Side-chain swaps in a nanobody against an SCP domain-containing protein

The nanobody covers a surface of loops and strands on an SCP domain-containing protein from Otomorpha, where exposed phenylalanine, proline and leucine side chains lie among charged and polar ones.

Target: MTGDSFEVEFLQTHNTYRNKHGAPPLTISQDLCRSAKSWADYLLSIKTLQHSNKEYGENLYYAFSSGGKSLTGHEAVDSWYNEVKDYNFSRPGFSSATGHFTQVVWKDTKEVGYGVATDGKTVFVVGQYLPPGNFTNPGAFEKNVLPAGTPVDPKSNMSGM

Starting nanobody: ELQLVESGGGLVQAGGSLTVSCAASGFTFSTSVVGWSRQAPGKERELVAYIVGNRYIVYEDTVKGRFTISRDNAKNTLYLQMNSLKPEDTAMYYCARFRKREGITAYWGQGTQVTVSG

In silico complex, binder last:
Amino acid sequence: MTGDSFEVEFLQTHNTYRNKHGAPPLTISQDLCRSAKSWADYLLSIKTLQHSNKEYGENLYYAFSSGGKSLTGHEAVDSWYNEVKDYNFSRPGFSSATGHFTQVVWKDTKEVGYGVATDGKTVFVVGQYLPPGNFTNPGAFEKNVLPAGTPVDPKSNMSGM
Amino acid sequence: ELQLVESGGGLVQAGGSLTVSCAASGFTFSTSVVGWSRQAPGKERELVAYIVGNRYIVYEDTVKGRFTISRDNAKNTLYLQMNSLKPEDTAMYYCARFRKREGITAYWGQGTQVTVSG
Repeated sequence: MTGDSFEVEFLQTHNTYRNKHGAPPLTISQDLCRSAKSWADYLLSIKTLQHSNKEYGENLYYAFSSGGKSLTGHEAVDSWYNEVKDYNFSRPGFSSATGHFTQVVWKDTKEVGYGVATDGKTVFVVGQYLPPGNFTNPGAFEKNVLPAGTPVDPKSNMSGM
Repeated sequence: ELQLVESGGGLVQAGGSLTVSCAASGFTFSTSVVGWSRQAPGKERELVAYIVGNRYIVYEDTVKGRFTISRDNAKNTLYLQMNSLKPEDTAMYYCARFRKREGITAYWGQGTQVTVSG
């Protein structure tokens, strides 16, 4: 996957899932992409998953193939979103088992950046988000993680301004 | 040592205005996620507004258009200007710093009481 194709798939896959859950589309932030790339390079150097100390929302993805593999832009996002199968909309809240999904669809998040690092067999993908999601204060998950089928509110999209 | 010290609370009549302040120290204020929460008697603490770096301000829906959050990075001070106050805004108001620990969780100060008569 080339960098342009990866970016298009990464963003479009986010926005497809977000639309399903009533969240306005994200836009790419080049500042977040630079930050995410720097972190992905670091993760590759240490060969382990570790969240950055940045005040961004952050999703991490790791893949390994001994024969090498081209990573498409949707694969990490699909993996993050697939945690929806474990999310209980009747008991909203944070869980490490669902925290990637809830960040993908977090309604108040506006921007995303991605970084990819690989040595040919090991791949790290970093997604970084502003404003961050997964605030654990009461009401935050109910407001920001909406059920599938929820329509996007035209005012929350802010595209008309 | 991290400190958040709220001030400026008081009694105000419905429809009135009040600004509360928070003096912050012990962390890098200008790059942190900071904001205000409130707790009314018998209720859970709820997020009111927060600022993410210098880029985003987010408000809880019931305060949009009435409350304005701001910060002065030179003074390490966070503000909440509250206009068109209603009795349901009566609460202890807490300055908060948010950190990434199993989700995003808050550290907050002792609070300042805002009481709206009406």

Residues are numbered sequentially along each chain, without an antibody scheme. At the start, the binder's CDR2 meets target Lys110, Glu111 and Leu130 to Pro132, while CDR3 reaches from the target loop around Lys54 to the one around Phe135. All structures are computed, as is each verdict on whether a swap strengthens binding, weakens it or leaves it alone; nothing is measured. Each round modifies the running best, initially the starting nanobody.

1. R55T, R97S and K100Y together bring computed binding down. Binder Arg55 gives up a salt bridge to target Glu111 and packing against Leu130, and binder position 97 loses a faint contact with target Glu55. Binder Tyr100 only grazes target His51 and Asn53, whereas the lysine paired with Glu58 and hydrogen-bonded to the target backbone. Any of these losses could contribute.

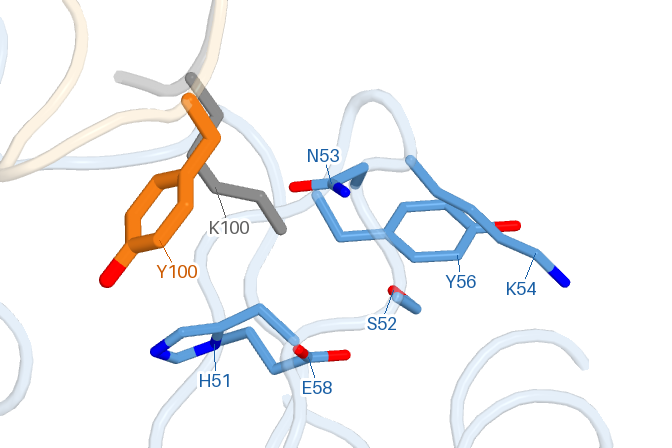
The K100Y swap, with the old side chain in gray, the new one in orange and target residues, including His51, Asn53 and Glu58, in blue. Here and below, any dashes link polar atoms that lie close in one sampled model; the text counts only contacts that most of the models share.

2. With K100V, computed binding goes up, and this design becomes the running best. The CDR3 lysine's salt bridge to target Glu58 and hydrogen bonds to the backbone of target Lys54 and Tyr56 give way to valine packing against target Glu55, Tyr56 and Pro132. A compact nonpolar group may suit this site because it avoids the cost of stripping water from a charge.

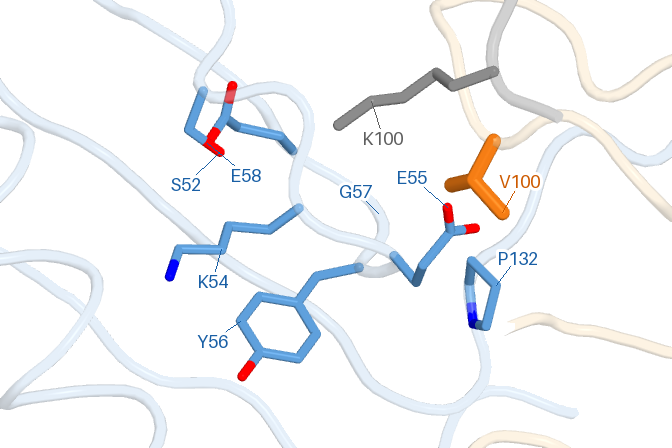
K100V beside target Lys54, Glu55, Tyr56, Glu58 and Pro132.

3. Y56D sends computed binding far down. In CDR2, binder Tyr56 lies against target Lys110, Glu111, Leu130 and Pro131 and hydrogen-bonds to Glu111. The variant cannot be placed reliably, so its contacts are unknown, but aspartate would remove the ring's broad surface and could put a like charge beside Glu111.

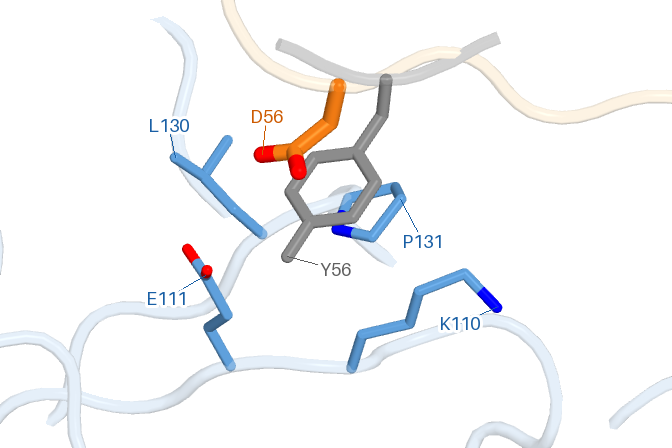
Y56D with target Lys110, Glu111, Leu130 and Pro131.

4. After T105L, computed binding goes down. The CDR3 threonine brushes target Thr136, while the leucine finds no lasting partner. Neighbouring binder Ile104 also loses its backbone-to-backbone hydrogen bond with Thr136, suggesting that the larger side chain unsettles the loop in this design.

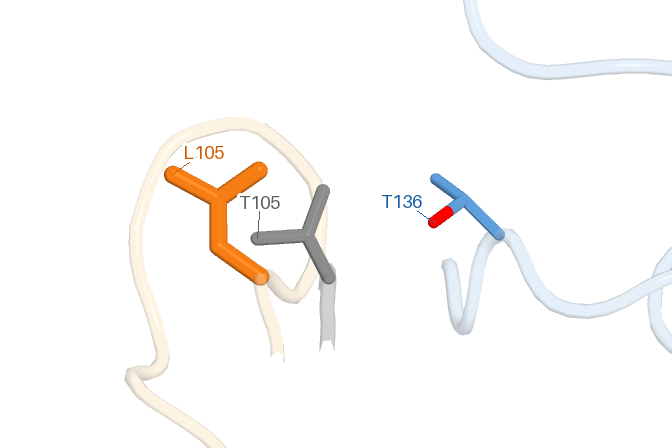
T105L next to target Thr136.

5. F98Y leaves computed binding about level, and the running best keeps its phenylalanine. Either CDR3 ring rests on target Phe135, and the added hydroxyl gains no evident partner.

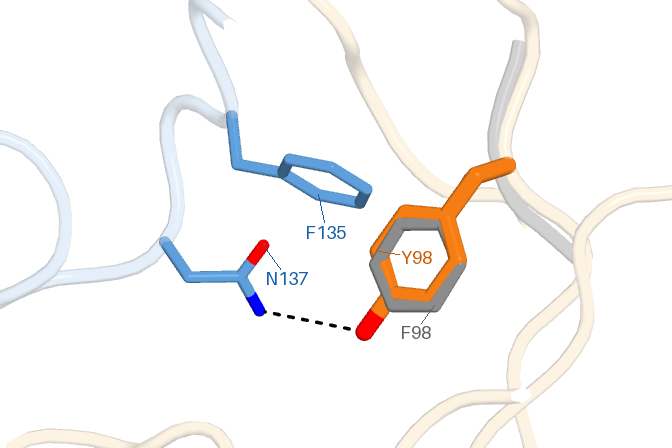
F98Y near target Phe135 and Asn137.

6. When V100R, E102R and G103Y are combined in CDR3, computed binding goes down. Binder Arg100 replaces the valine's contacts with a salt bridge to target Glu58 and hydrogen bonds around His51 and Ser52. Binder Arg102 bonds to target Ser96 in place of contacts with Phe94 and Asn134, and binder Tyr103 leans on target Phe94 and Thr136. The new polar contacts apparently do not repay their cost, though no single swap can be blamed.

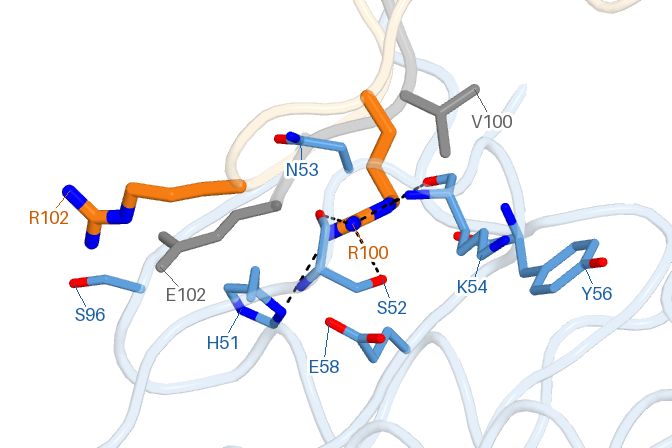
V100R and E102R among target His51, Ser52, Glu58 and Ser96.

7. V58I, G103R and T105L move computed binding up, and all three are carried forward. Each position previously made only glancing contact. Now binder Ile58 sits against target Asp108, binder Arg103 lies along target Phe94 and Asn134 and pairs its backbone with Thr136, and binder Leu105 meets target Phe135 while its backbone bonds to Asn137. Since T105L alone was unfavourable, the leucine's fit probably depends on its companions, perhaps on the backbone pairing at position 103.

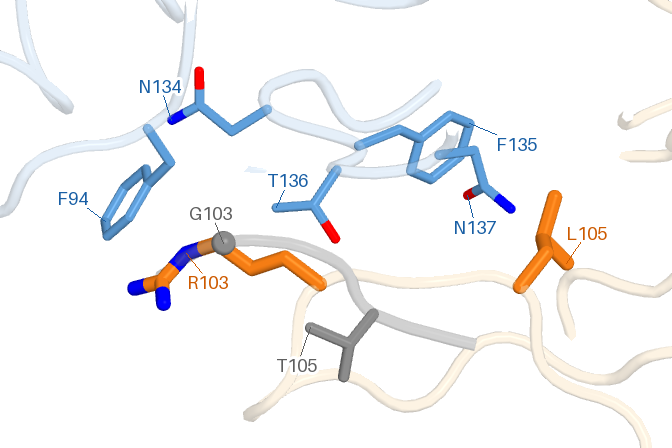
G103R and T105L with target Phe94 and Asn134 to Asn137.

8. Y56K takes computed binding sharply down. The binder's lysine forms a salt bridge with target Glu111 but loses the tyrosine's packing against target Lys110 and Pro131. With both a negative and a positive replacement faring badly, the broad aromatic ring seems to matter more than charge.

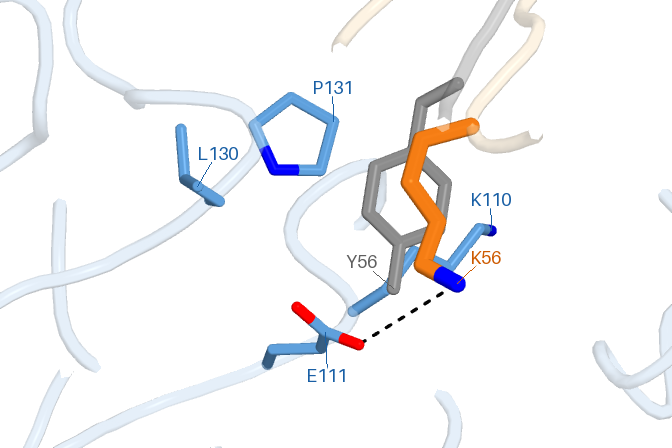
Y56K beside target Lys110, Glu111, Leu130 and Pro131.

9. With R55K and I58L, computed binding is essentially unchanged, and neither swap is kept. Both preserve the chemistry of CDR2: binder Lys55 maintains the salt bridge to target Glu111, and binder Leu58 still touches target Asp108 while also reaching Pro131.

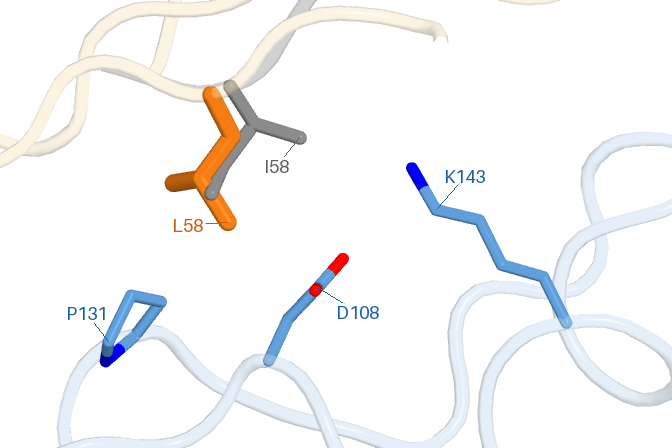
I58L near target Asp108, Pro131 and Lys143.

10. F98Y is tried again, and computed binding goes up, so the swap joins the running best. Both rings contact target Glu55, Pro132 and Phe135, so their contacts do not explain the gain, although binder Ile58 now also meets target Pro131. Since round 7 the ring has had more target neighbours, which may be why the result differs from round 5.

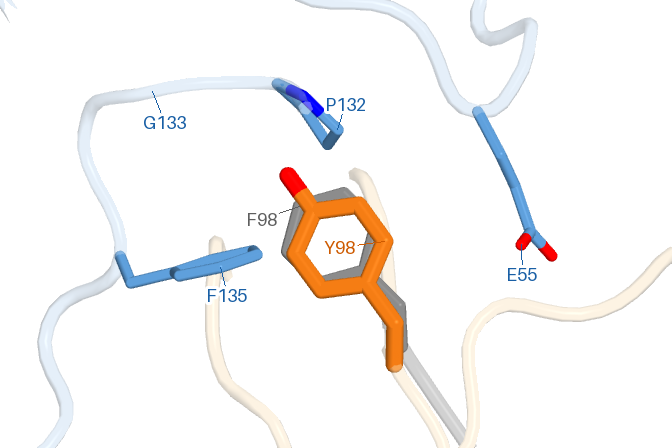
F98Y among target Glu55, Pro132, Gly133 and Phe135.

11. I58W and R101K push computed binding up, giving a new running best. Binder Trp58 hydrogen-bonds to target Asp108 and packs against Asn157 and Met158 in the target's C-terminal segment, where binder Tyr50 and Ile51 now also reach Met158 and Met161, respectively. Binder Lys101 touches target Asn53 as the arginine did. The indole, a large flat surface with a hydrogen-bond donor, is the likelier cause, but the two swaps are not separated.

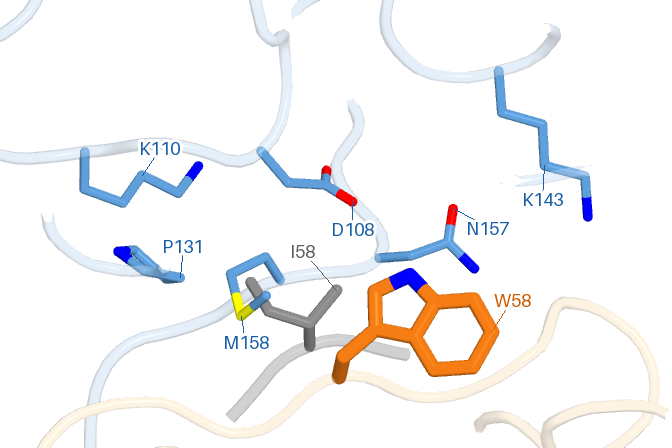
I58W with target Asp108, Pro131, Asn157 and Met158.

12. Under N54V, R55M and V100L, computed binding goes steeply down. Binder Met55 keeps neither the arginine's salt bridge to target Glu111 nor its backbone pairing with Met161, and binder Val54 loses a light touch on that same methionine. Binder Leu100 retains target Asn53 but not Lys54 or Glu55. Both CDR2 and CDR3 shed contacts, so the cause may be shared.

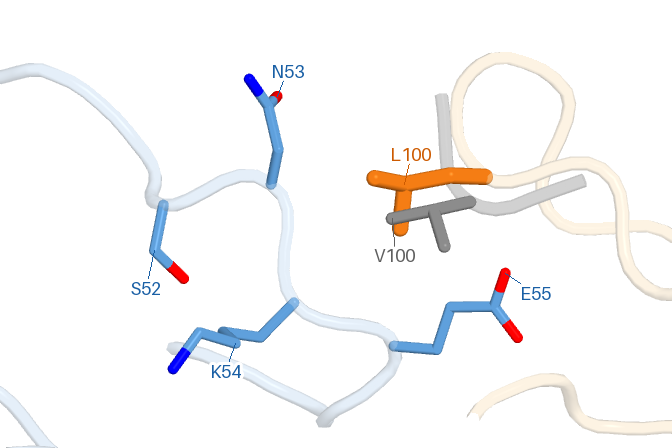
V100L beside target Ser52, Asn53, Lys54 and Glu55.

13. Y59L with R103W drives computed binding far down. Binder position 59 loses its backbone hydrogen bonds to target Asn157. Binder Trp103 still covers target Phe94 and Asn134, but its backbone no longer bonds to Thr136. The nanobody shifts on the target, and a new salt bridge from binder Glu60 to target Lys143 apparently cannot replace these anchors.

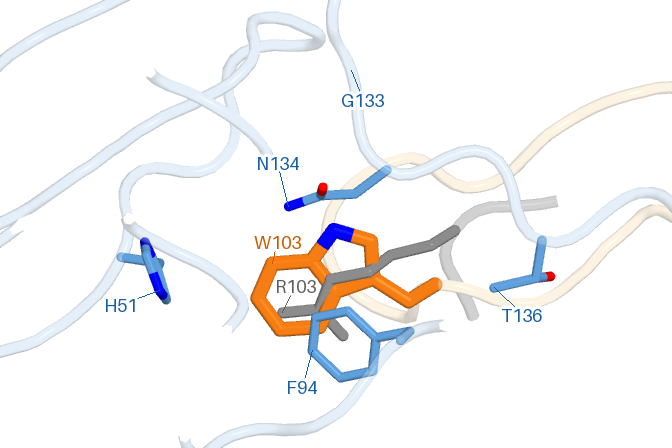
R103W near target Phe94, Asn134 and Thr136.

14. V100K restores the original residue, and computed binding goes down by a wide margin. The binder's lysine hydrogen-bonds to the backbone of target Ser52 and Lys54 but gives up the valine's packing against Asn53 and Glu55. CDR2 also loses contacts with target Met158 and Met161, suggesting that the effect spreads across the interface. As in round 2, the predictions prefer valine.

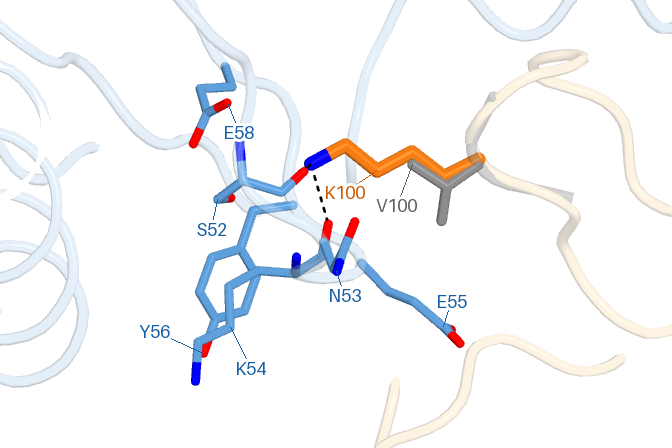
V100K with target Ser52, Asn53, Lys54 and Glu55.

15. Following W58Q, computed binding goes down. The binder's glutamine touches target Asp108 without the tryptophan's hydrogen bond or its packing against Asn157 and Met158. Binder Tyr50 gains a bond to Asp108, but it and binder Ile51 let go of the target's C-terminal methionines. This single swap supports a role for the indole in round 11.

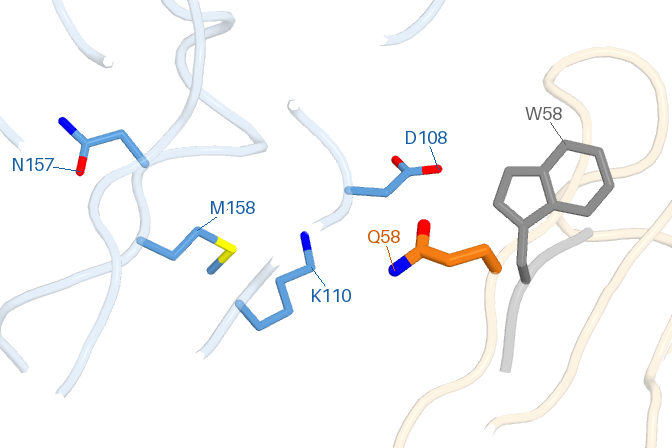
W58Q beside target Asp108, Lys110, Asn157 and Met158.

16. T31R, N54V and I104Q together pull computed binding a long way down. In CDR1, Arg31 only skims target Glu55, as the threonine did, while binder Gln104 gains a hydrogen bond to target Thr136. Binder Val54 loses a slight contact with target Met161, and binder Tyr50, Ile51 and Arg55 lose their hold on the same segment. N54V also features in round 12, but its effect alone is unknown.

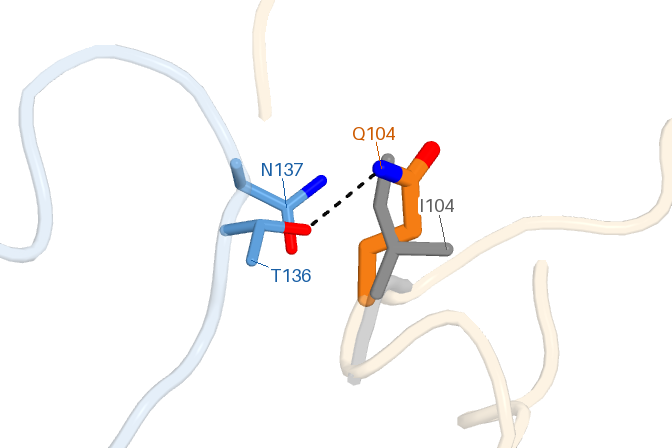
I104Q next to target Thr136 and Asn137.

The best design overall comes from round 11 and differs from the start by V58W, F98Y, V100 in place of lysine, R101K, G103R and T105L. Its computed binding is far above that of the starting nanobody, and its interface is predicted with confidence.

Final nanobody: ELQLVESGGGLVQAGGSLTVSCAASGFTFSTSVVGWSRQAPGKERELVAYIVGNRYIWYEDTVKGRFTISRDNAKNTLYLQMNSLKPEDTAMYYCARYRVKERILAYWGQGTQVTVSG

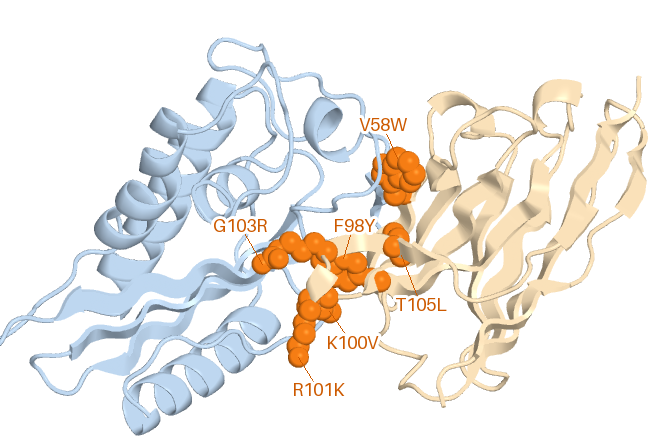
The whole final complex, with the target in pale blue, the binder in pale orange and the side chains that differ from the start as orange spheres.

Against this target, the predictions favor large aromatic side chains in CDR2: binder Tyr56 across target Lys110, Glu111, Leu130 and Pro131, and binder Trp58 between target Asp108 and Met158. A positive residue at binder position 55, arginine or apparently lysine, pairs with target Glu111, while the backbone of binder residues 55, 57 and 59 bonds along the target's C-terminal segment.

In CDR3, they favor a compact valine at position 100 against target Asn53 to Glu55, and a ring at 98, tyrosine in the final setting, against target Pro132 and Phe135. Binder Arg103 and Leu105 are best kept together, along target Phe94 and Asn134 to Asn137. The predictions argue against a charged residue at binder position 56, glutamine at 58, lysine and probably other long side chains at 100, and combinations that break the backbone bonds to target Thr136, Asn157 or Met161. Here, an added salt bridge or hydrogen bond is not expected to make up for lost packing.